# Minibinder design against a pyridoxamine 5'-phosphate oxidase family protein

The target is a pyridoxamine 5'-phosphate oxidase family protein from a Gammaproteobacteria bacterium. The binder is an 83-residue helical miniprotein.

Target sequence: MGLVSWSEFQQATPDIAAIGHRLLHHPDRGEVAILATVGRQGAPRVAPVCPVFTHHALYVLASRATPKVLQLRRDPRYALHAQVGATDLEFQVNGRVRPVDSPVERSSVLGAITFDSFDPEDPIFELLIGRAIAVVWPAPDSPTKLRWPPADRAPAD

Starting binder: GKSKEEEKKEKAEYQIGWMMIYIKMIIHYAKKIVKAIKEINDPNASPEEKEKLKKKIEKYADKIEKNIEKFEKHKEKLKEILQ

Computed backbone of the complex, before any changes:
Amino acid sequence: MGLVSWSEFQQATPDIAAIGHRLLHHPDRGEVAILATVGRQGAPRVAPVCPVFTHHALYVLASRATPKVLQLRRDPRYALHAQVGATDLEFQVNGRVRPVDSPVERSSVLGAITFDSFDPEDPIFELLIGRAIAVVWPAPDSPTKLRWPPADRAPAD
Amino acid sequence: GKSKEEEKKEKAEYQIGWMMIYIKMIIHYAKKIVKAIKEINDPNASPEEKEKLKKKIEKYADKIEKNIEKFEKHKEKLKEILQ
Repeated sequence: MGLVSWSEFQQATPDIAAIGHRLLHHPDRGEVAILATVGRQGAPRVAPVCPVFTHHALYVLASRATPKVLQLRRDPRYALHAQVGATDLEFQVNGRVRPVDSPVERSSVLGAITFDSFDPEDPIFELLIGRAIAVVWPAPDSPTKLRWPPADRAPAD
Repeated sequence: GKSKEEEKKEKAEYQIGWMMIYIKMIIHYAKKIVKAIKEINDPNASPEEKEKLKKKIEKYADKIEKNIEKFEKHKEKLKEILQ
């Protein structure tokens, strides 16, 4: 699975990335997504997280006290699903996280936050993108799925 | 290998980076205070809404004080590195 930053993902598939940004970026609400992580022996874990966009990348802030944060340092695999709600859109991504530990990069991420409550010492992870799915509902029983990478990208044989 | 001067520079940059983080936090809460003051001055705000906003301002001011303390802690460490 090739891994890219959000900016690279946006360049590769602007339409899918635009849906993700619309669902994951909220100026007043931080917890707009659910993060799935892999615990010991492959056990799945989920938690609400706060996505943060910069010019270059997508990040999440995770509570330092949450055991799920420690799991990401041992097993960086993740899935992220935007909360479903009053929109006709769904968005999810999978990939690996990259810890953001340098204070300079942390400062850049924290400076992009507009929502009310966060702890500047909370762990920050960049979400590197390996796969994405958007769902569009032009009618109640007529979903269209958009995938990246495209499902028809089989090797020539 | 790293020289002693390179190690000193890296240690200083680390402290400066955290000082920058706490400056951004102070600015963040100062902006929230400005917004809350504007909302209190809205003639349509109820007394209950005004009391809630006053409590938010107190909370944000406390956050600013705590972040100032964190900034000063890193500043002192920076001074030790540069002595």

The site on the target comprises a helix bearing P103, V104, R106, S107, L110 and G111, the following loop from I113 to E121, and R64 from another loop. That long loop mixes hydrophobic F118 and P120 with acidic D116, D119 and E121. The binder's first helix initially lies along both helix and loop, while its second reaches the acidic residues.

Nothing here is measured in a lab: every structure and every effect is a computed prediction. Each candidate adds swaps to the parent, the best binder so far, and is compared with it.

## 1. I21S, K59Y and K70Y

In the parent, I21 rests against target P103, S107 and L110, K59 grazes target S117, and K70 forms a salt bridge with target E121. Predicted binding is much weaker, and the candidate has no reliable placement. Losing a central hydrophobic side chain and a charge pair could both contribute.

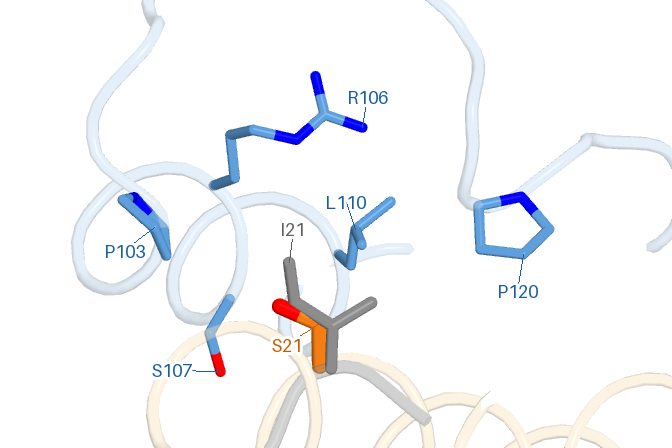
I21S near target P103, R106, S107, L110 and P120, with the old side chain gray, the new one orange and the target's residues blue. The close-ups each come from a single predicted structure, whose polar contacts are dashed; only those that persist from model to model count as bonds in the text.

## 2. K24D and N67M

K24, on the first helix, lies against target S107, while N67, on the second, just reaches target P120. The candidate comes out behind in the prediction. D24 only brushes S107, M67 adds nothing at P120, and binder Y60 stops packing against target D116. Aspartate may be too short here, and its charge may suit this acidic site poorly.

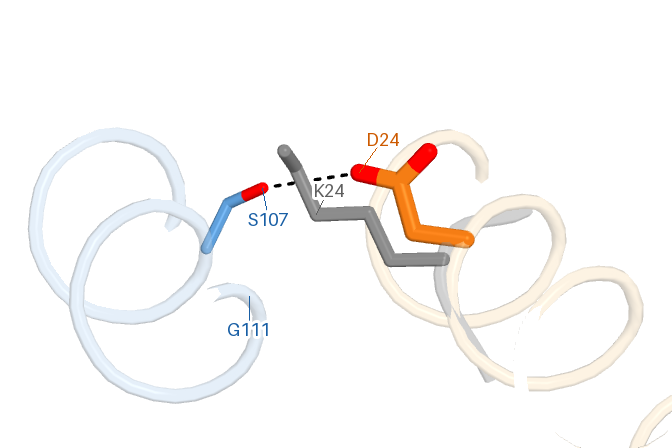
K24D beside target S107 and G111.

## 3. Y14L and K32G

These swaps sit at opposite ends of the first helix's binding face. Y14 covers target P103, and K32 lies against target D116 and hydrogen-bonds to the backbone of target T114. The pair is predicted to destabilize the complex severely, leaving no dependable pose. Leucine lacks a flat ring to lay against proline, and glycine removes a side chain while loosening the helix, so either could be responsible.

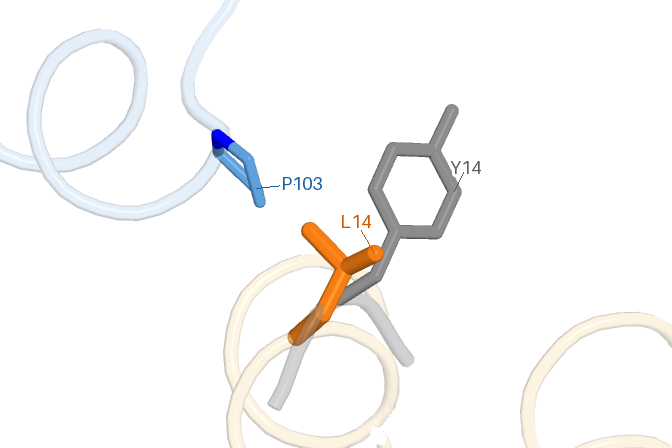
Y14L next to target P103.

## 4. K24Q

Glutamine replaces the lysine that leans on target S107. Predicted binding is about the same, and the parent stays. Q24 lightly touches target S107 and G111, while binder Y60 loses its packing on target D116. A positive charge seems unnecessary at position 24.

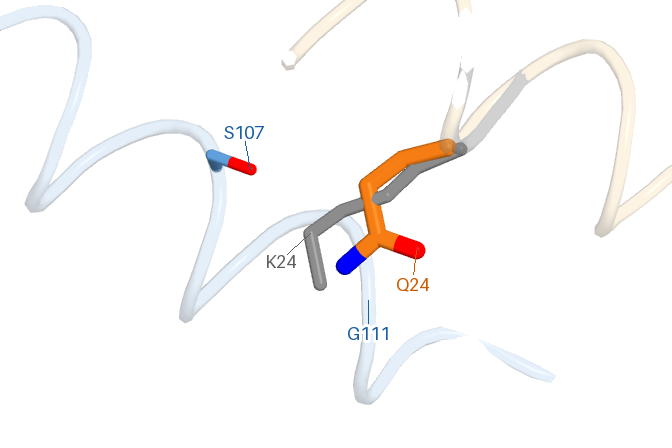
K24Q with target S107 and G111.

## 5. M25A and K70F

M25 lies across target F118 and P120, and K70 pairs with target E121. The predicted effect is negative. A25 keeps F118 but not P120, F70 makes no lasting contact, and binder W18 slips off target P103. Binder I21 now reaches target R106, and binder Y29 engages target S117 and the F118 backbone, but these gains apparently cannot offset the lost packing and salt bridge.

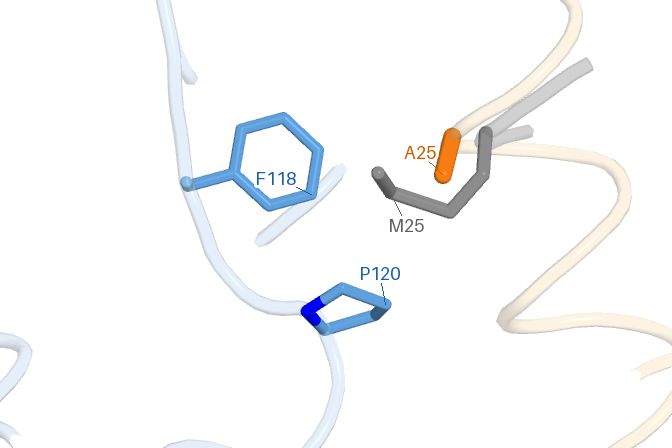
M25A facing target F118 and P120.

## 6. K35L, Y60W and K70L

K35 skims target D28, Y60 packs against and hydrogen-bonds to target D116, and K70 bridges to target E121. Together the swaps are predicted to impair binding greatly, and no trustworthy complex emerges. Each puts a more hydrophobic side chain beside a carboxylate, which plausibly leaves the target's charges without good partners.

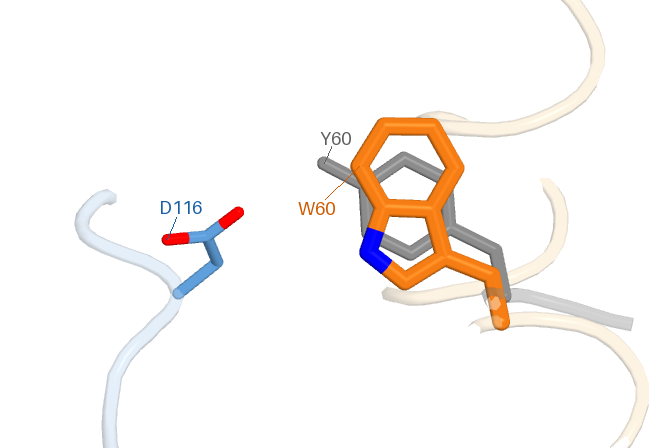
Y60W next to target D116.

## 7. Y14V and M25W

Y14 sits on target P103, and M25 on target F118 and P120. This candidate falls far behind in the prediction, with its position on the target uncertain. Valine may be too small to cover the proline, and rigid tryptophan may crowd a space that flexible methionine fits.

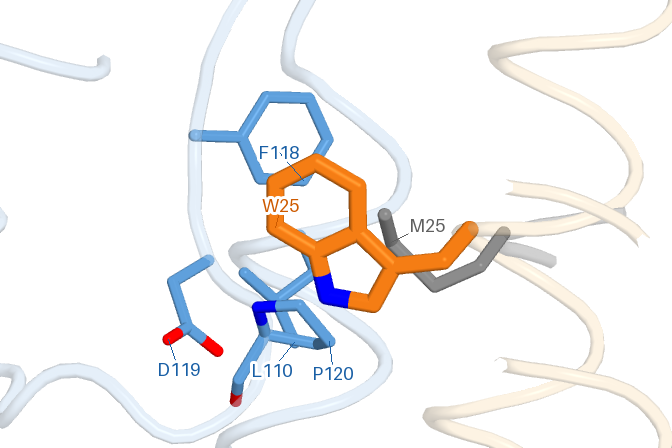
M25W laid onto the parent's pose, with target L110, F118, D119 and P120.

## 8. Y22F, K24Q and K70R

Y22 packs against target P120 and hydrogen-bonds to target E121. K24 touches target S107, and K70 is salt-bridged to E121. Predicted binding is stronger, and this candidate becomes the parent.

F22 gives up the hydrogen bond but packs against P120 and E121. Q24 hydrogen-bonds to both the side chain and backbone of S107. R70 bridges target D119 as well as E121, despite approaching the like-charged target R64. Binder H28, K32 and Y60 lose some contact with the loop. Arginine's broad charged tip is a plausible source of the gain, since K24Q alone is neutral, but neither K70R nor Y22F is tested separately.

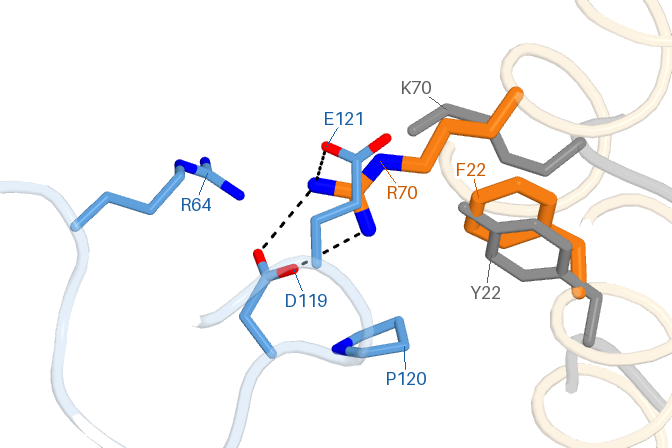
K70R and Y22F among target R64, D119, P120 and E121.

## 9. K66N and N67V

On the second helix, K66 forms a salt bridge with target D119, and N67 is in faint contact with target P120. The predicted effect is strongly negative, and the binder finds no convincing pose. Asparagine cannot replace the lysine's charge or reach, and valine is a poor helix former, so both are suspects.

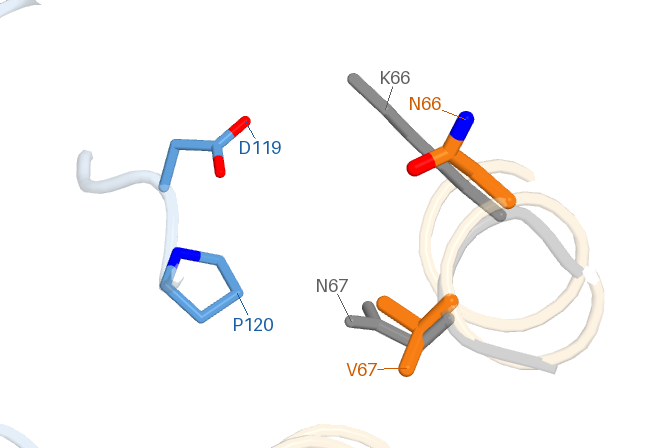
K66N and N67V laid onto the parent's pose, near target D119 and P120.

## 10. Q24E and K66N

Q24 hydrogen-bonds to the side chain and backbone of target S107, and K66 pairs with target D119. The swaps are predicted to destabilize the complex. E24 packs against S107 and target G111 without those hydrogen bonds, and N66 has no stable target contact. Binder I21 and H28 gain packing, while W18 and F22 lose some. The missing polar bonds are a likely cause, as glutamate cannot donate to a backbone carbonyl and asparagine carries no charge.

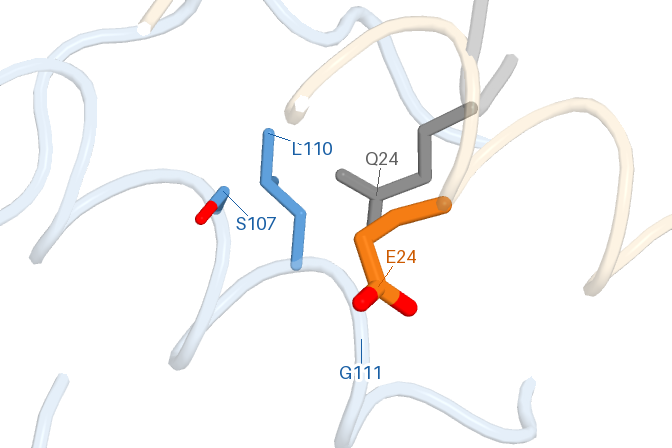
Q24E beside target S107, L110 and G111.

## 11. Y14K, M25I and K32P

In the parent, Y14 covers target P103, M25 rests on target F118 and P120, and K32 now forms a salt bridge with target D116. Predicted binding is far weaker, with no credible docking. Proline removes that charge and probably distorts the helix, though the lost ring at 14 and the branched side chain at 25 may also matter.

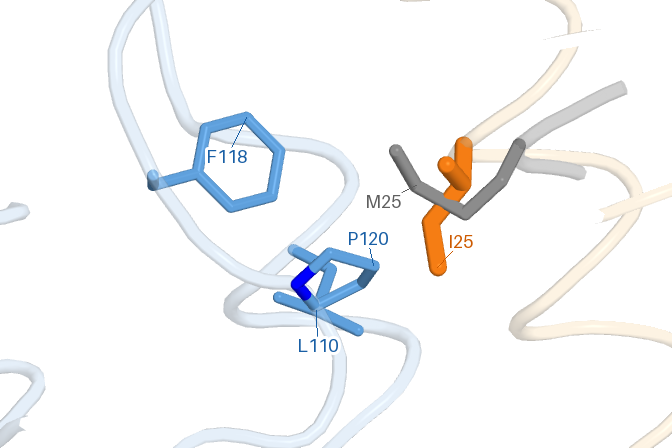
M25I facing target L110, F118 and P120.

## 12. Y29W

Y29, on the first helix, only grazes target D116 and F118. The swap is predicted to improve binding and is carried forward. W29 packs against both residues, suggesting that its larger ring spans a gap that tyrosine leaves open. As the only change, it can take the credit.

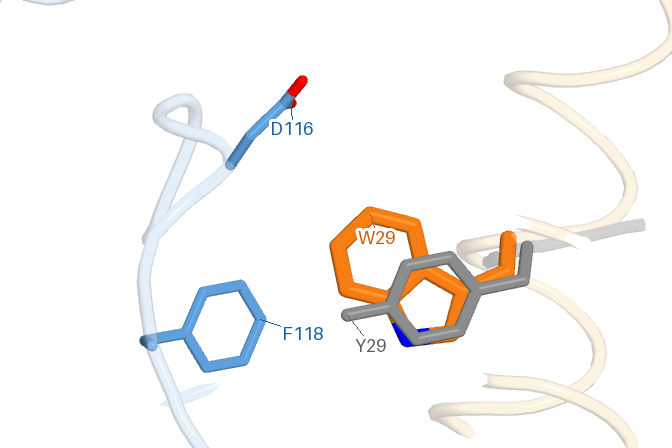
Y29W with target D116 and F118.

## 13. G17Q and H74R

G17, on the first helix, scarcely meets target P103, and H74, on the second, has no consistent target contact. The candidate comes out ahead in the prediction and is the new parent. Q17 packs against P103, and R74 forms a salt bridge with target E121. Binder I21 gains target R106, while binder F22 leaves target P120. Either new contact could explain the gain, and replacing glycine may also steady the helix.

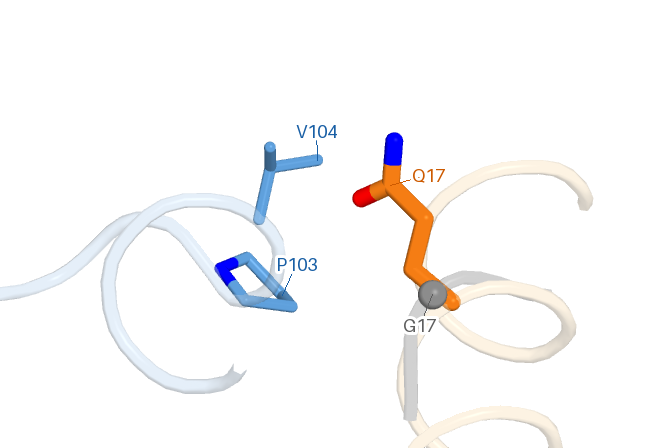
G17Q near target P103 and V104.

## 14. Q24E and K63R

Q24 is hydrogen-bonded to the side chain and backbone of target S107, while K63 brushes target D116 and F118. The pair is predicted to impair binding sharply. E24 keeps only the side-chain bond, and R63 bonds to the D116 backbone. Binder F22 regains target P120, but binder M25 loses target L110 and binder R74 loses its salt bridge. An acid at 24 again looks unfavorable, although K63R may share the blame.

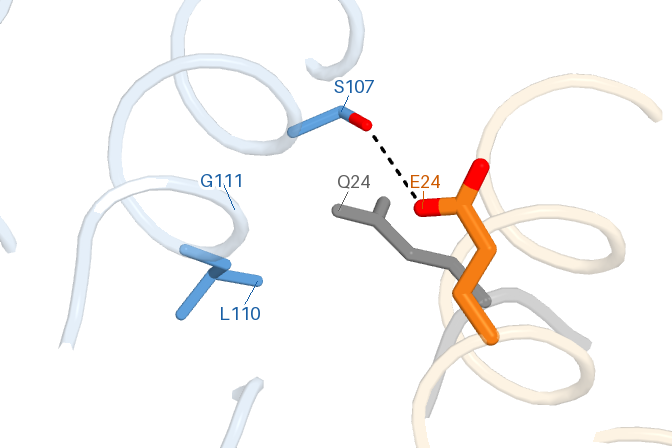
Q24E with target S107, L110 and G111.

## 15. F22V and Q24F

F22 lies against target E121, and Q24 hydrogen-bonds to target S107. The predicted effect is large and negative, leaving the binding mode unresolved. Valine offers less packing surface, and phenylalanine brings bulk with no hydrogen-bonding group to a polar contact, so both may hurt.

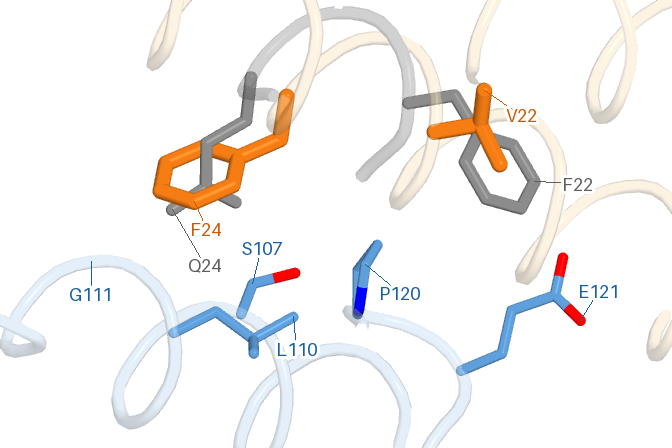
Q24F and F22V with target S107, L110, G111, P120 and E121.

## 16. Q17L and Q24Y

Both glutamines face the target's helix, with Q17 against P103 and Q24 bonded to S107. In the prediction this candidate lands well behind the parent and lacks a reliable pose. A ring at 24 may be too bulky even with a hydroxyl, but the effect of Q17L cannot be separated out.

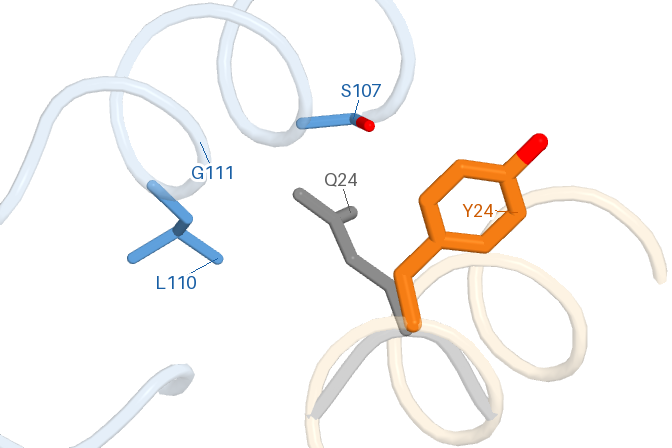
Q24Y laid onto the parent's pose, beside target S107, L110 and G111.

## 17. M20A and H28R

M20 makes no persistent contact with the target, and H28 is at the edge of target I113 and F118. These swaps are predicted to stabilize the complex, and both pass into the parent. A20 also stays clear of the target, whereas R28 hydrogen-bonds to the backbones of target I113 and F115 and packs against F118. Arginine's reach to the loop's carbonyls is the likelier explanation, though helix-favoring alanine may contribute.

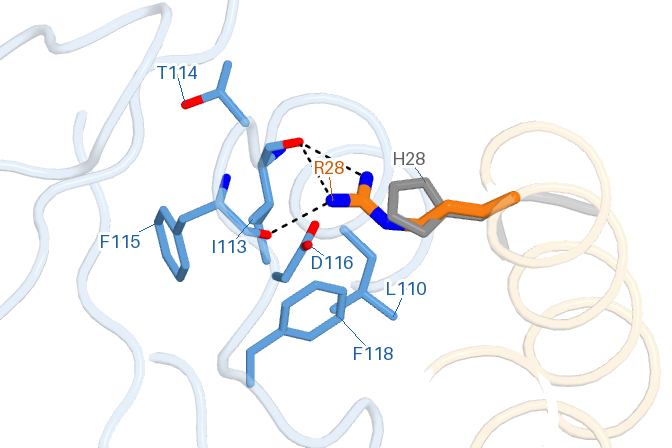
H28R among target L110, I113, T114, F115, D116 and F118.

## 18. Y60F

Y60 packs against target D116 and hydrogen-bonds to it through the hydroxyl that this swap removes. Predicted binding is essentially unchanged, so tyrosine stays. F60 retains the packing, and binder R28 gains a salt bridge with D116, which may compensate for the lost bond.

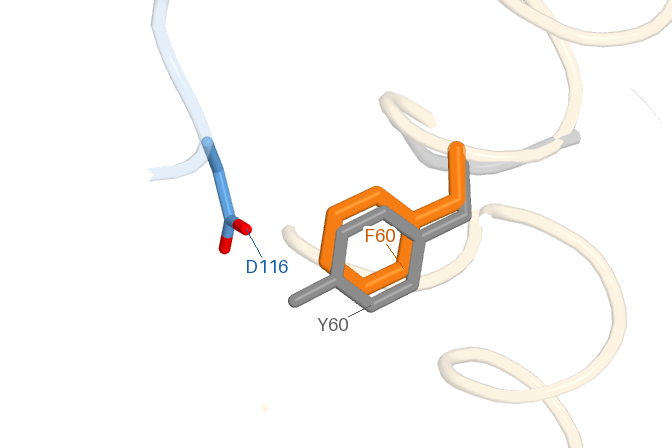
Y60F next to target D116.

## 19. W18I and M25L

W18 spans target P103, R106 and E121, and M25 contacts target L110, F118 and P120. Predicted binding is much weaker, and the model cannot place the binder with confidence. Both old residues link the target's helix to its loop. Isoleucine probably cannot cover tryptophan's footprint, and leucine may lack methionine's reach.

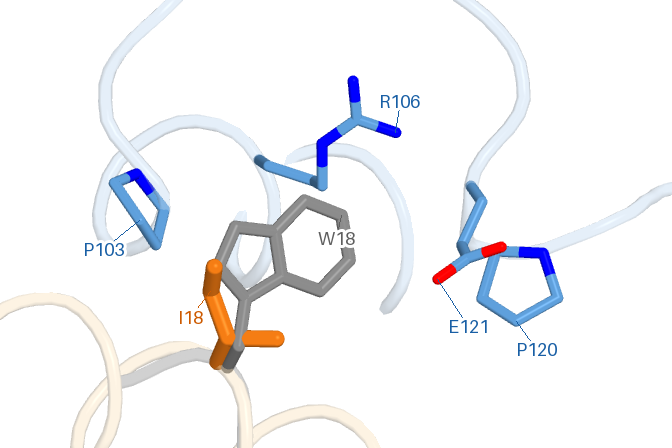
W18I laid onto the parent's pose, with target P103, R106, P120 and E121.

## The final design

The best design is candidate 17, which carries G17Q, M20A, Y22F, K24Q, H28R, Y29W, K70R and H74R. Its predicted binding is much stronger than the starting binder's, and its interface is modelled with confidence.

Final binder: GKSKEEEKKEKAEYQIQWMAIFIQMIIRWAKKIVKAIKEINDPNASPEEKEKLKKKIEKYADKIEKNIERFEKRKEKLKEILQ

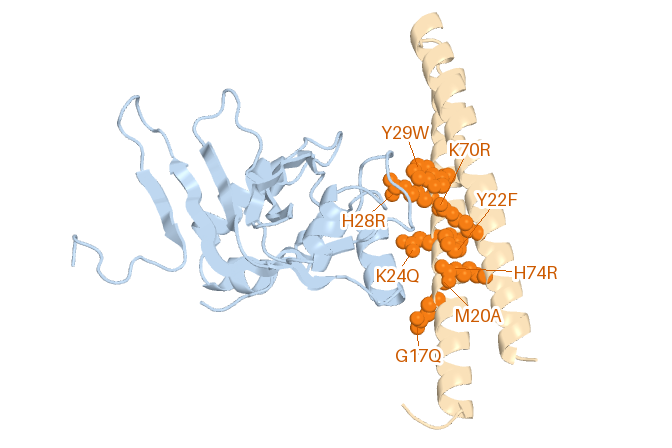
The whole final complex, with the target pale blue, the binder pale orange and the side chains that differ from the start as orange spheres.

## What this target wants from a binder

Along the target's helix, the predictions favor binder Y14, Q17, W18 and I21 packed around P103, with binder Q24 as a neutral hydrogen-bonding partner for S107. Over the target's hydrophobic L110, F118 and P120 they favor flexible binder M25, flanked by aromatic F22 and the large ring of W29.

For the target's loop, the predictions favor long, positive side chains. Binder R28 meets the backbone of I113 and F115, K32 pairs with D116, K66 with D119, R70 with D119 and E121, and R74 with E121. Either tyrosine or phenylalanine serves at binder position 60.

The predictions disfavor candidates with acidic or aromatic residues at binder position 24, uncharged ones at 66 or 70, glycine or proline at 32, or the replacements tried at 14, 18, 21 and 25. These all come from combined swaps, so the evidence against any single one is indirect.